Tuning a minibinder against a Brachybacterium EthD domain protein

The target is an EthD domain-containing protein from Brachybacterium endophyticum. The site combines an alanine-rich helical stretch, the loop after it and neighboring strands.

Target sequence: MFPVSMASSVPQAWNASPRSTPWSNTCADSSAFRFRWVRRNPIRIPGAEPMYRMTILYPMPPDPIAFRHHYLEHHIPLAKKMKGLRRWRLHWLDDDPRDPSPWILVADLCTEDQDAMNRMLASPEGAAARADVATFATQPVQFLRGEEQEVDPS

Starting minibinder, 64 residues: QRRRRASSSADARAALRRALQQLINFIRQILYFAGPDGKISPDDLRQLEKFLRQYLRLARRARQ

Modelled complex:
Amino acid sequence: MFPVSMASSVPQAWNASPRSTPWSNTCADSSAFRFRWVRRNPIRIPGAEPMYRMTILYPMPPDPIAFRHHYLEHHIPLAKKMKGLRRWRLHWLDDDPRDPSPWILVADLCTEDQDAMNRMLASPEGAAARADVATFATQPVQFLRGEEQEVDPS
Amino acid sequence: QRRRRASSSADARAALRRALQQLINFIRQILYFAGPDGKISPDDLRQLEKFLRQYLRLARRARQ
């Protein structure tokens, strides 16, 4: 290993009126090691953090009208008691006799992060909401979880 | 009484089957959400108890 006896202590350090001196704390440089100006931390925009999403796929039930009625009139008010939900969207899927849909509804539930999702689902209100699903979704429901990432289409 | 109401007996069995299906559906959720450590939350256990008590009530009524 080459001695970095060089402590290319690339200065890190402290610096000044914000960054008005280019030599101040550079960095890491990989190249320049610590040079950089290069601010190593990503810029954080308030309100732009990725969220954590659980997507629920409900299979087409034997009675779609009854399913929709229970979901809207009973399940939603019950599930609104959960704390931590930042966004909730419903995608009622089209069904065409010539191309039948295997699913009636896709629900997206978003929390701040995975820990918030886990706490919400394990809470008394989360357990009650999940128990209600067991009463009206008679076929296996699919649960998909992960980080939600937005792509700017422009 | 030499003939029980056949309709009432069929209704009792149907209710019992529905309660069992609800119990099975909730157990499937518990397994999905248990995570790698396999722990079951106390609130899920309380909901499971409610389904079990419902099943037992229906089973007792079906014997009467």

Every structure and binding effect described here comes from computation rather than experiment.

The binder starts with two helices against the site. On helix 1, Q22 and N25 meet target T135 and A134, respectively, and F26 covers target R130, A131 and A134. Binder Q29 and Y32 hydrogen bond to the target backbone, while F33 sits among target M54, L121, R130 and F143. On helix 2, D43 touches target P124, D44 forms a salt bridge with target R130, and Q47 and F51 lie along the target's helical stretch.

Each step modifies the reference, meaning the best design so far, beginning with this one.

1. With N25R+Q29A+D44T, the modelled complex seems more loosely bound. In the reference, N25 and Q29 hydrogen bond to the backbone of target A134 and R130, respectively, and D44 pairs with the charge of R130. The variant has no reliable placement on the target. Losing these polar anchors is a plausible cause, but their separate contributions are unknown. The starting design remains the reference.

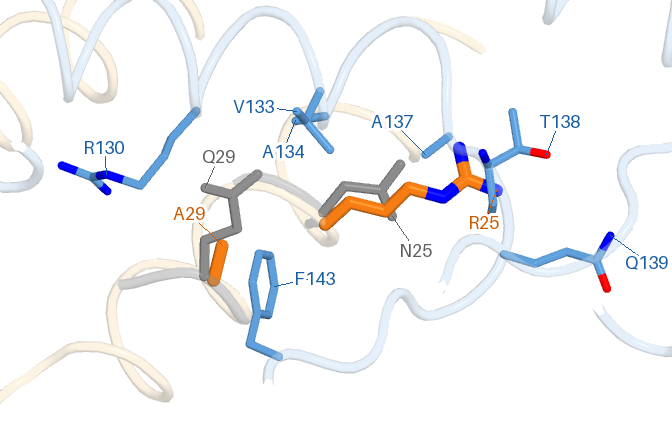
N25R and Q29A overlaid on the reference pose near target R130, A134 and F143, with old side chains gray, new ones orange and target residues blue. Each close-up shows one of several predicted models, with close polar atoms joined by dashes; the discussion ignores those that don't recur across predictions.

2. R28S is predicted to be strongly favorable for binding. On helix 1, the arginine only grazes target loop residue P140, whereas serine rests against it. Binder N25 also gains contact with P140, although Y32 loses its hydrogen bond to the backbone of target F143. A shorter side chain may let the helix settle closer to the loop. This variant becomes the reference.

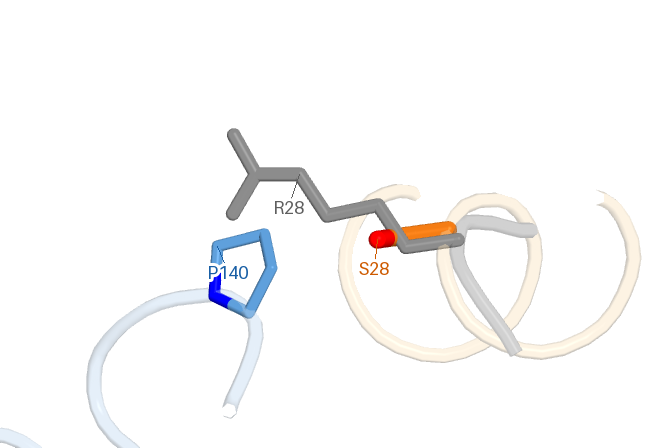
R28S beside target P140, with the earlier binder overlaid on the variant's pose.

3. Here is the call for Q29A+I30L+R63A: predicted binding is sharply down. Of the original residues, only Q29 consistently engages the target, bonding to the R130 backbone and lying against R130 and F143. Alanine cannot make that side-chain hydrogen bond, so Q29A is the leading suspect, though it is not isolated and the variant's position is uncertain. None of these substitutions is kept.

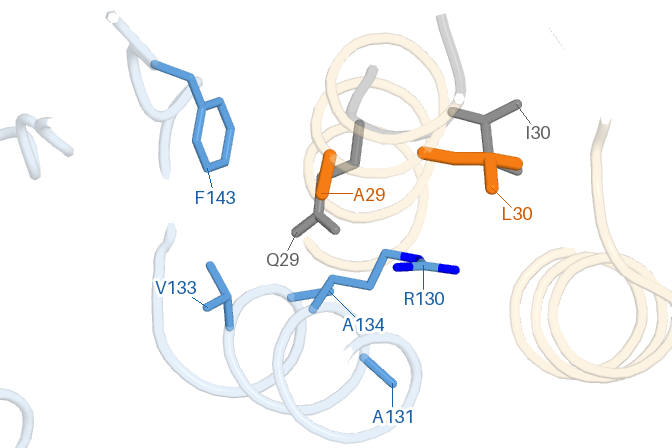
Q29A and I30L with target R130, A134 and F143.

4. If we introduce R18K+F26H+Q29E, we can expect looser binding. Binder position 18 has no lasting contact either way. H26 retains target A131 but loses R130 and A134, while E29 trades the glutamine's backbone hydrogen bond and packing for contact with target V133 and A134. The binder shifts, restoring the bond from Y32 to the target F143 backbone but losing contacts with target T138 and P140. Histidine probably covers this nonpolar patch less well, and glutamate lacks glutamine's hydrogen bond donor. The reference stays.

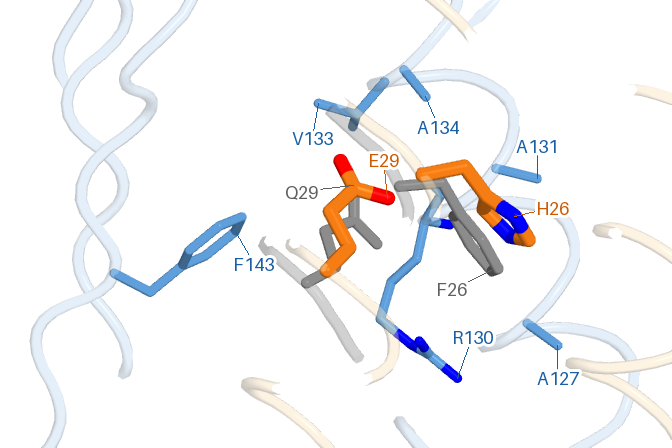
Q29E and F26H near target R130, A131, V133 and A134.

5. With Q29Y+L31K+F33H, the complex is predicted to be much more loosely bound. Binder L31 has no regular partner, but Q29 and F33 both contact target R130 and F143, and F33 also reaches target M54 and L121. A bulky tyrosine and a more polar ring may suit this area poorly, although the new contacts cannot be established. The variant is dropped.

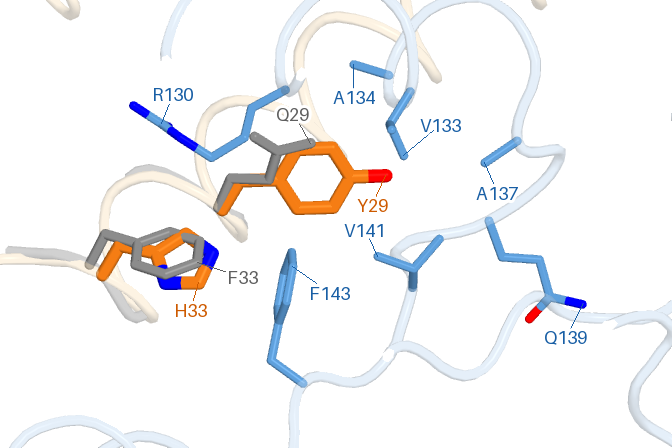
Q29Y and F33H overlaid on the reference pose near target R130, V133 and F143.

6. D44E comes out as strongly unfavorable in the prediction. The aspartate on helix 2 forms a salt bridge with target R130, and with glutamate no dependable bound arrangement emerges. This lone substitution preserves charge and adds just a methylene group, which suggests that the reach and geometry of the acid matter. The reference keeps D44.

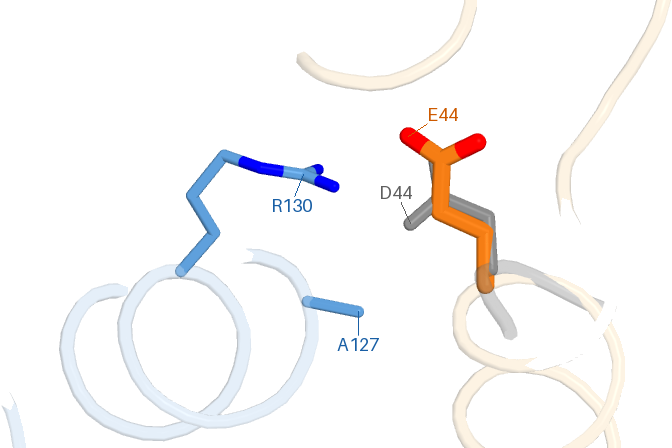
D44E overlaid on the reference pose beside target A127 and R130.

7. For Y32Q, the call is that predicted binding is roughly flat. The tyrosine on helix 1 lies against target strand residues F143 and R145 and hydrogen bonds to R145. Glutamine instead bonds to the backbone of target V141. As the binder shifts, Q29 gains a hydrogen bond to target R130, while Q21 leaves target T138 and both N25 and S28 leave target P140. These gains and losses may cancel. The reference retains Y32.

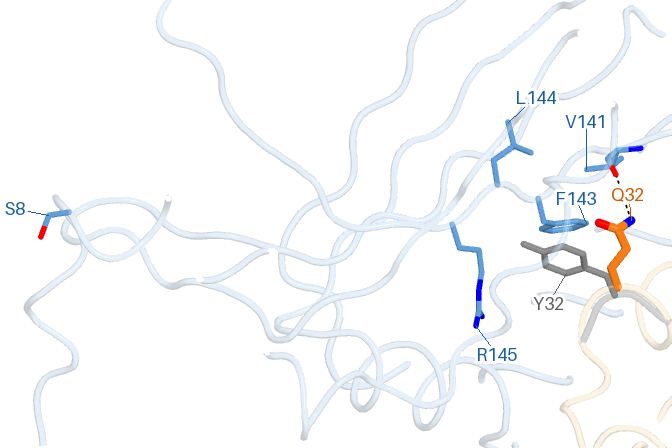
Y32Q with target V141, F143 and R145.

8. If we introduce Q22W+F33V+D44W, the expected result is much looser binding. Binder Q22 normally touches target A134 and T135 and bonds to the T135 backbone. The substitutions put bulk there, shrink the hydrophobic side chain at 33 and remove the acid that pairs with target R130. Any of these could hurt, and the modelled placement is too uncertain to tell them apart. Nothing carries forward.

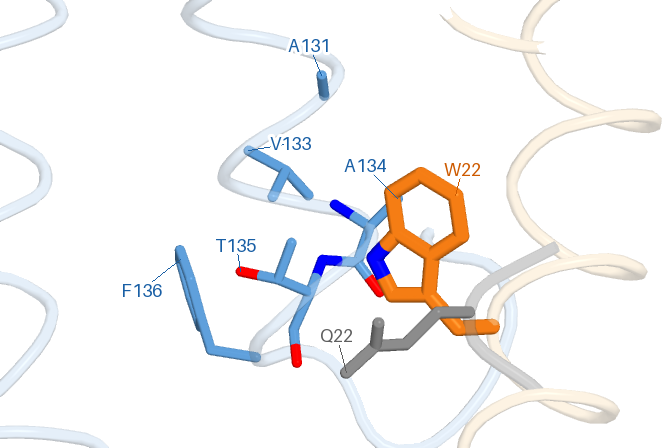
Q22W overlaid on the reference pose near target A134 and T135.

9. With A15D, the modelled complex seems about as tightly bound. Neither alanine nor aspartate at this helix 1 position makes sustained contact with the target, which probably explains why the added charge is tolerated. The reference keeps A15.

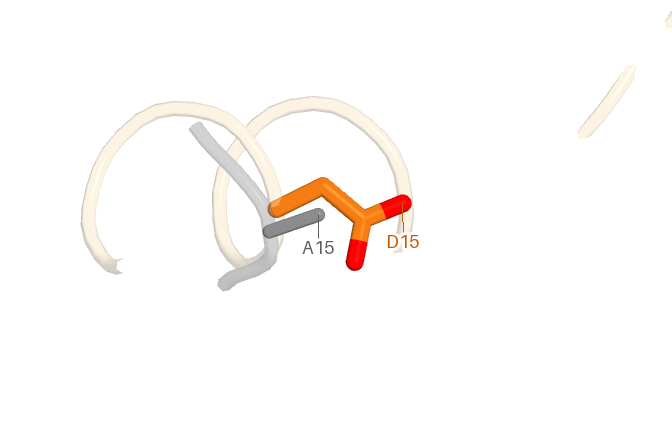
A15D, with no target residue close enough to be drawn.

10. The prediction for R18M+F26N+L31V against this target is strongly unfavorable. Binder R18 and L31 lack persistent target contacts, whereas F26 covers target R130, A131 and A134. The variant gives no trustworthy bound structure, but replacing a broad aromatic face with a small polar amide is the likeliest problem. The reference is unchanged.

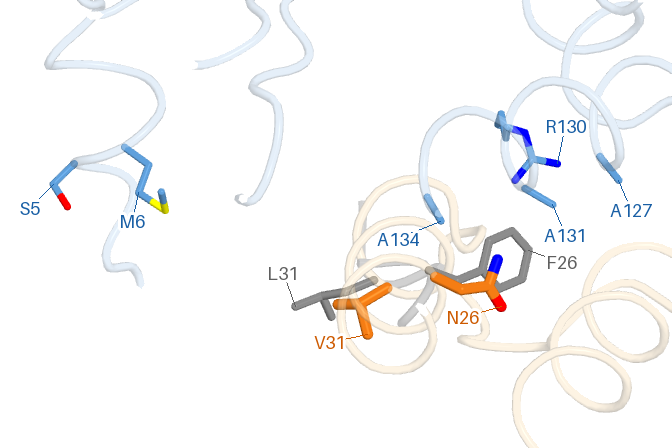
F26N and L31V with target residues including R130, A131 and A134.

11. Here is the call for F33T+D44S+Q47N: computed binding is far down. In the reference, F33 fills the hydrophobic patch around target L121, D44 pairs with target R130, and Q47 lies over target A127 and A131. All the replacements are shorter and may fail to reach those partners, though where this variant sits is unresolved. It is set aside.

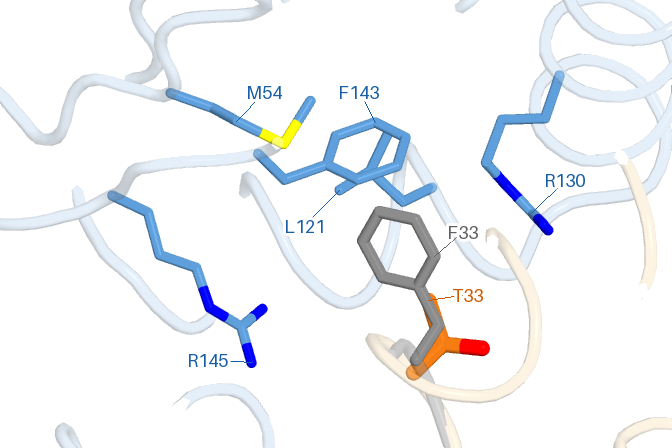
F33T overlaid on the reference pose among target M54, L121, R130 and F143.

12. If we introduce F26W+I30L+Q47F, the prediction is much tighter binding. W26 covers target R130, A131 and A134, as phenylalanine does, but with a larger ring system. On helix 2, F47 keeps the glutamine's contacts with target A127 and A131 and adds A128. Binder position 30 has no consistent contact before or after. The binder shifts, and N25 loses target P140. Alanines leave a shallow nonpolar surface that broad rings can cover, which plausibly explains the gain, but no single substitution can be credited. All three join R28S in the new reference.

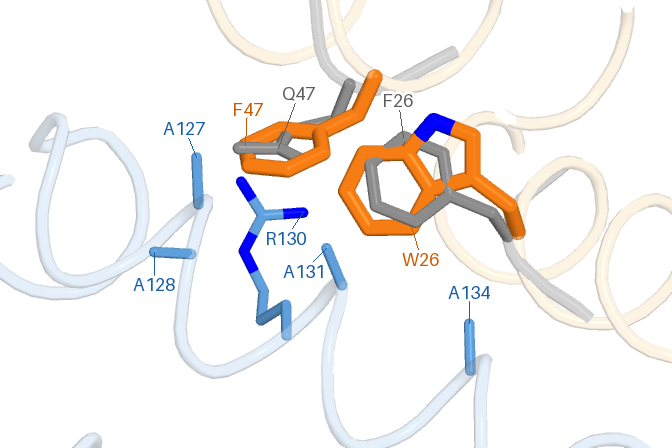
F26W and Q47F with target A127, A128, R130, A131 and A134.

13. With Q22F, the computed complex seems far more loosely bound. The glutamine on helix 1 touches target T135 and hydrogen bonds to its backbone. Phenylalanine cannot supply that bond, and the variant cannot be placed with confidence. This end of the target helix may need a slender polar partner rather than more aromatic surface. Q22 stays.

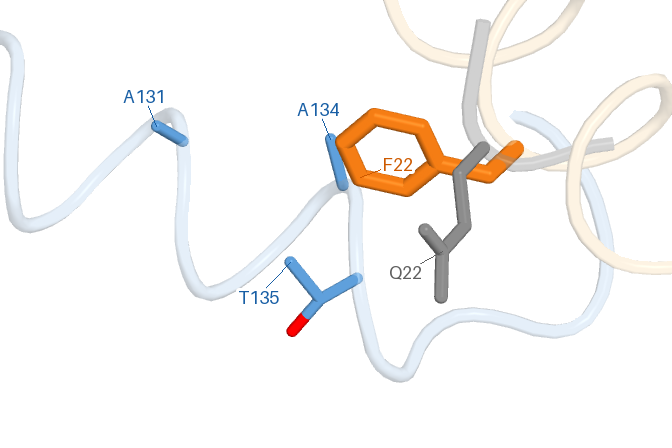
Q22F overlaid on the reference pose beside target A131, A134 and T135.

14. F33H+D43S+F47L is predicted to be highly unfavorable. It alters the ring facing target M54, L121 and F143, the aspartate touching target P124, and the ring over target A127, A128 and A131. No clear binding mode remains to inspect. Reduced hydrophobic coverage is a reasonable guess, and F33H also appears in step 5, but neither step tests it alone. The reference holds.

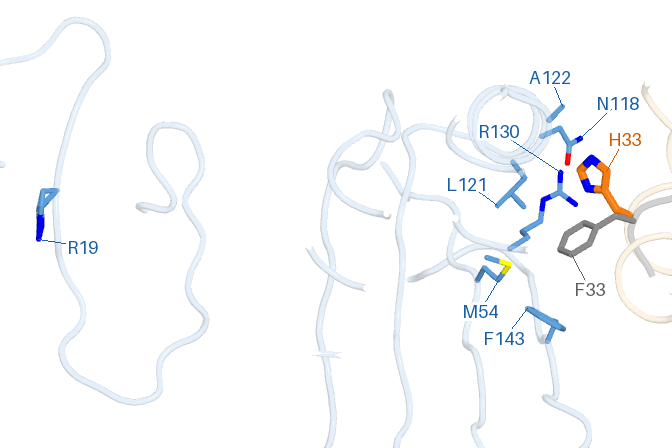
F33H with target M54, L121, R130 and F143.

15. The call for F33M is that predicted binding is steeply down. Methionine retains contact with target L121 and R130 but loses M54 and F143. Elsewhere, binder S28 leaves target P140, and Y32 loses its hydrogen bond to target R145. Hydrophobicity alone therefore seems insufficient: the flat, rigid ring may be what bridges the target's helix and strands. F33 is retained.

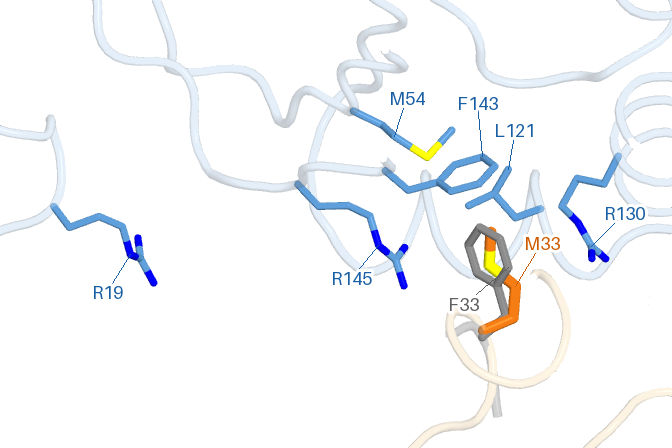
F33M among target M54, L121, R130, F143 and R145.

16. If we introduce G35E, we can expect roughly steady binding. This position lies in the loop between the binder's helices, and neither residue maintains a target contact. The added acid appears to find no lasting partner, and the reference keeps glycine.

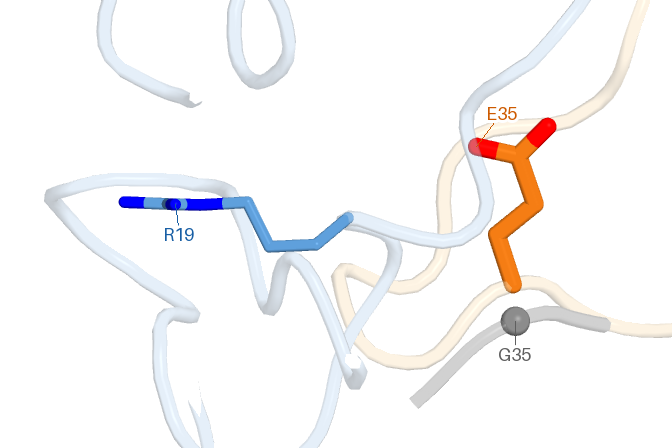
G35E with target R19.

17. With F33N, the modelled complex seems much more loosely bound. Asparagine replaces the ring nestled among target M54, L121, R130 and F143, and the binder's placement becomes unreliable. A short polar amide probably neither fills this largely nonpolar space nor recovers the cost of shedding water there. The substitution is not kept.

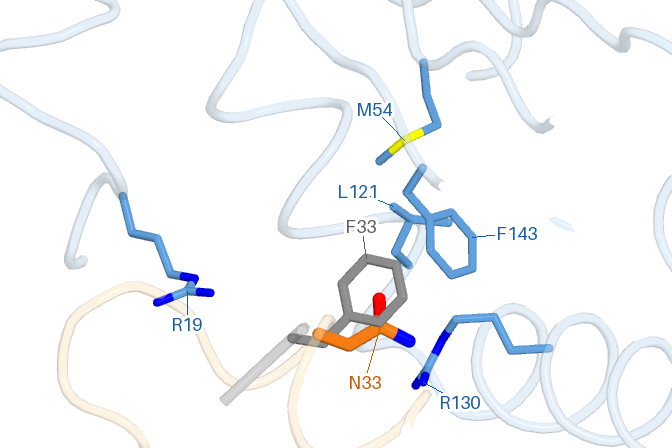
F33N overlaid on the reference pose near target M54, L121, R130 and F143.

18. Y32Q+F33I+F47Q is computed to be unfavorable for binding. Binder Q32 keeps contact with target F143 and bonds to the backbone of V141 and F143, but gives up the tyrosine's interactions with target R145. I33 retains target L121 and F143 while losing M54 and R130. Q47 touches target A131 but loses A127 and A128. The new hydrogen bonds apparently do not offset the thinner packing, so the reference stands.

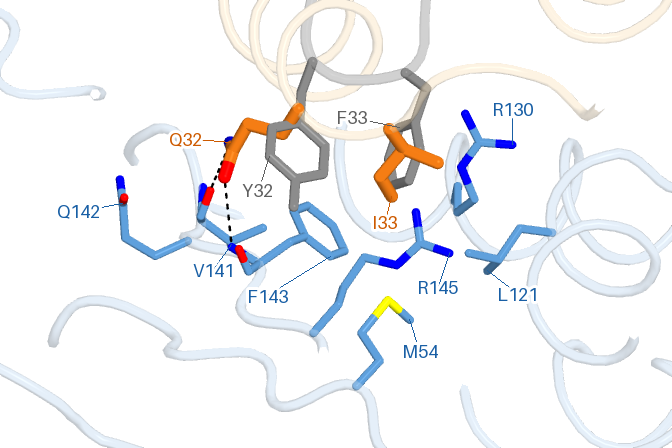
F33I and Y32Q with target M54, L121, V141, F143 and R145.

The best design overall comes from step 12 and carries F26W+R28S+I30L+Q47F. It is predicted to bind far better than the start, with a confidently modelled interface.

Final sequence: QRRRRASSSADARAALRRALQQLINWISQLLYFAGPDGKISPDDLRFLEKFLRQYLRLARRARQ

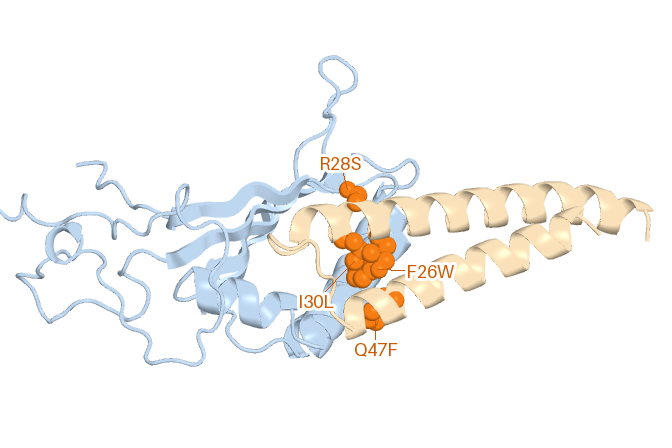
The whole final complex, with the target pale blue, the binder pale orange and side chains that differ from the start as orange spheres.

For this target, the predictions favor an aromatic core. Binder position 33 needs to span target M54, L121, R130 and F143, and only phenylalanine does so among the residues tried. Broad rings at binder positions 26 and 47, favored as a group with I30L, cover the target's alanine-rich helix. Binder F51 extends that coverage to target T135, although no step tests it.

Around the core, the predictions favor closely fitted polar residues: glutamine at 22 for the target T135 backbone, aspartate at 44 for target R130, and a small serine at 28 beside target P140. The binder amides N25 and Q29 add backbone hydrogen bonds and look worth keeping, though neither is changed alone. Position 32 accepts tyrosine or glutamine, and acids at the noncontacting positions 15 and 35 make little difference.

The predictions argue against phenylalanine at 22, arginine at 28 and even the conservative glutamate at 44. They also disfavor aliphatic or polar replacements at 33 and, on the evidence of combined substitutions, smaller polar side chains at 26.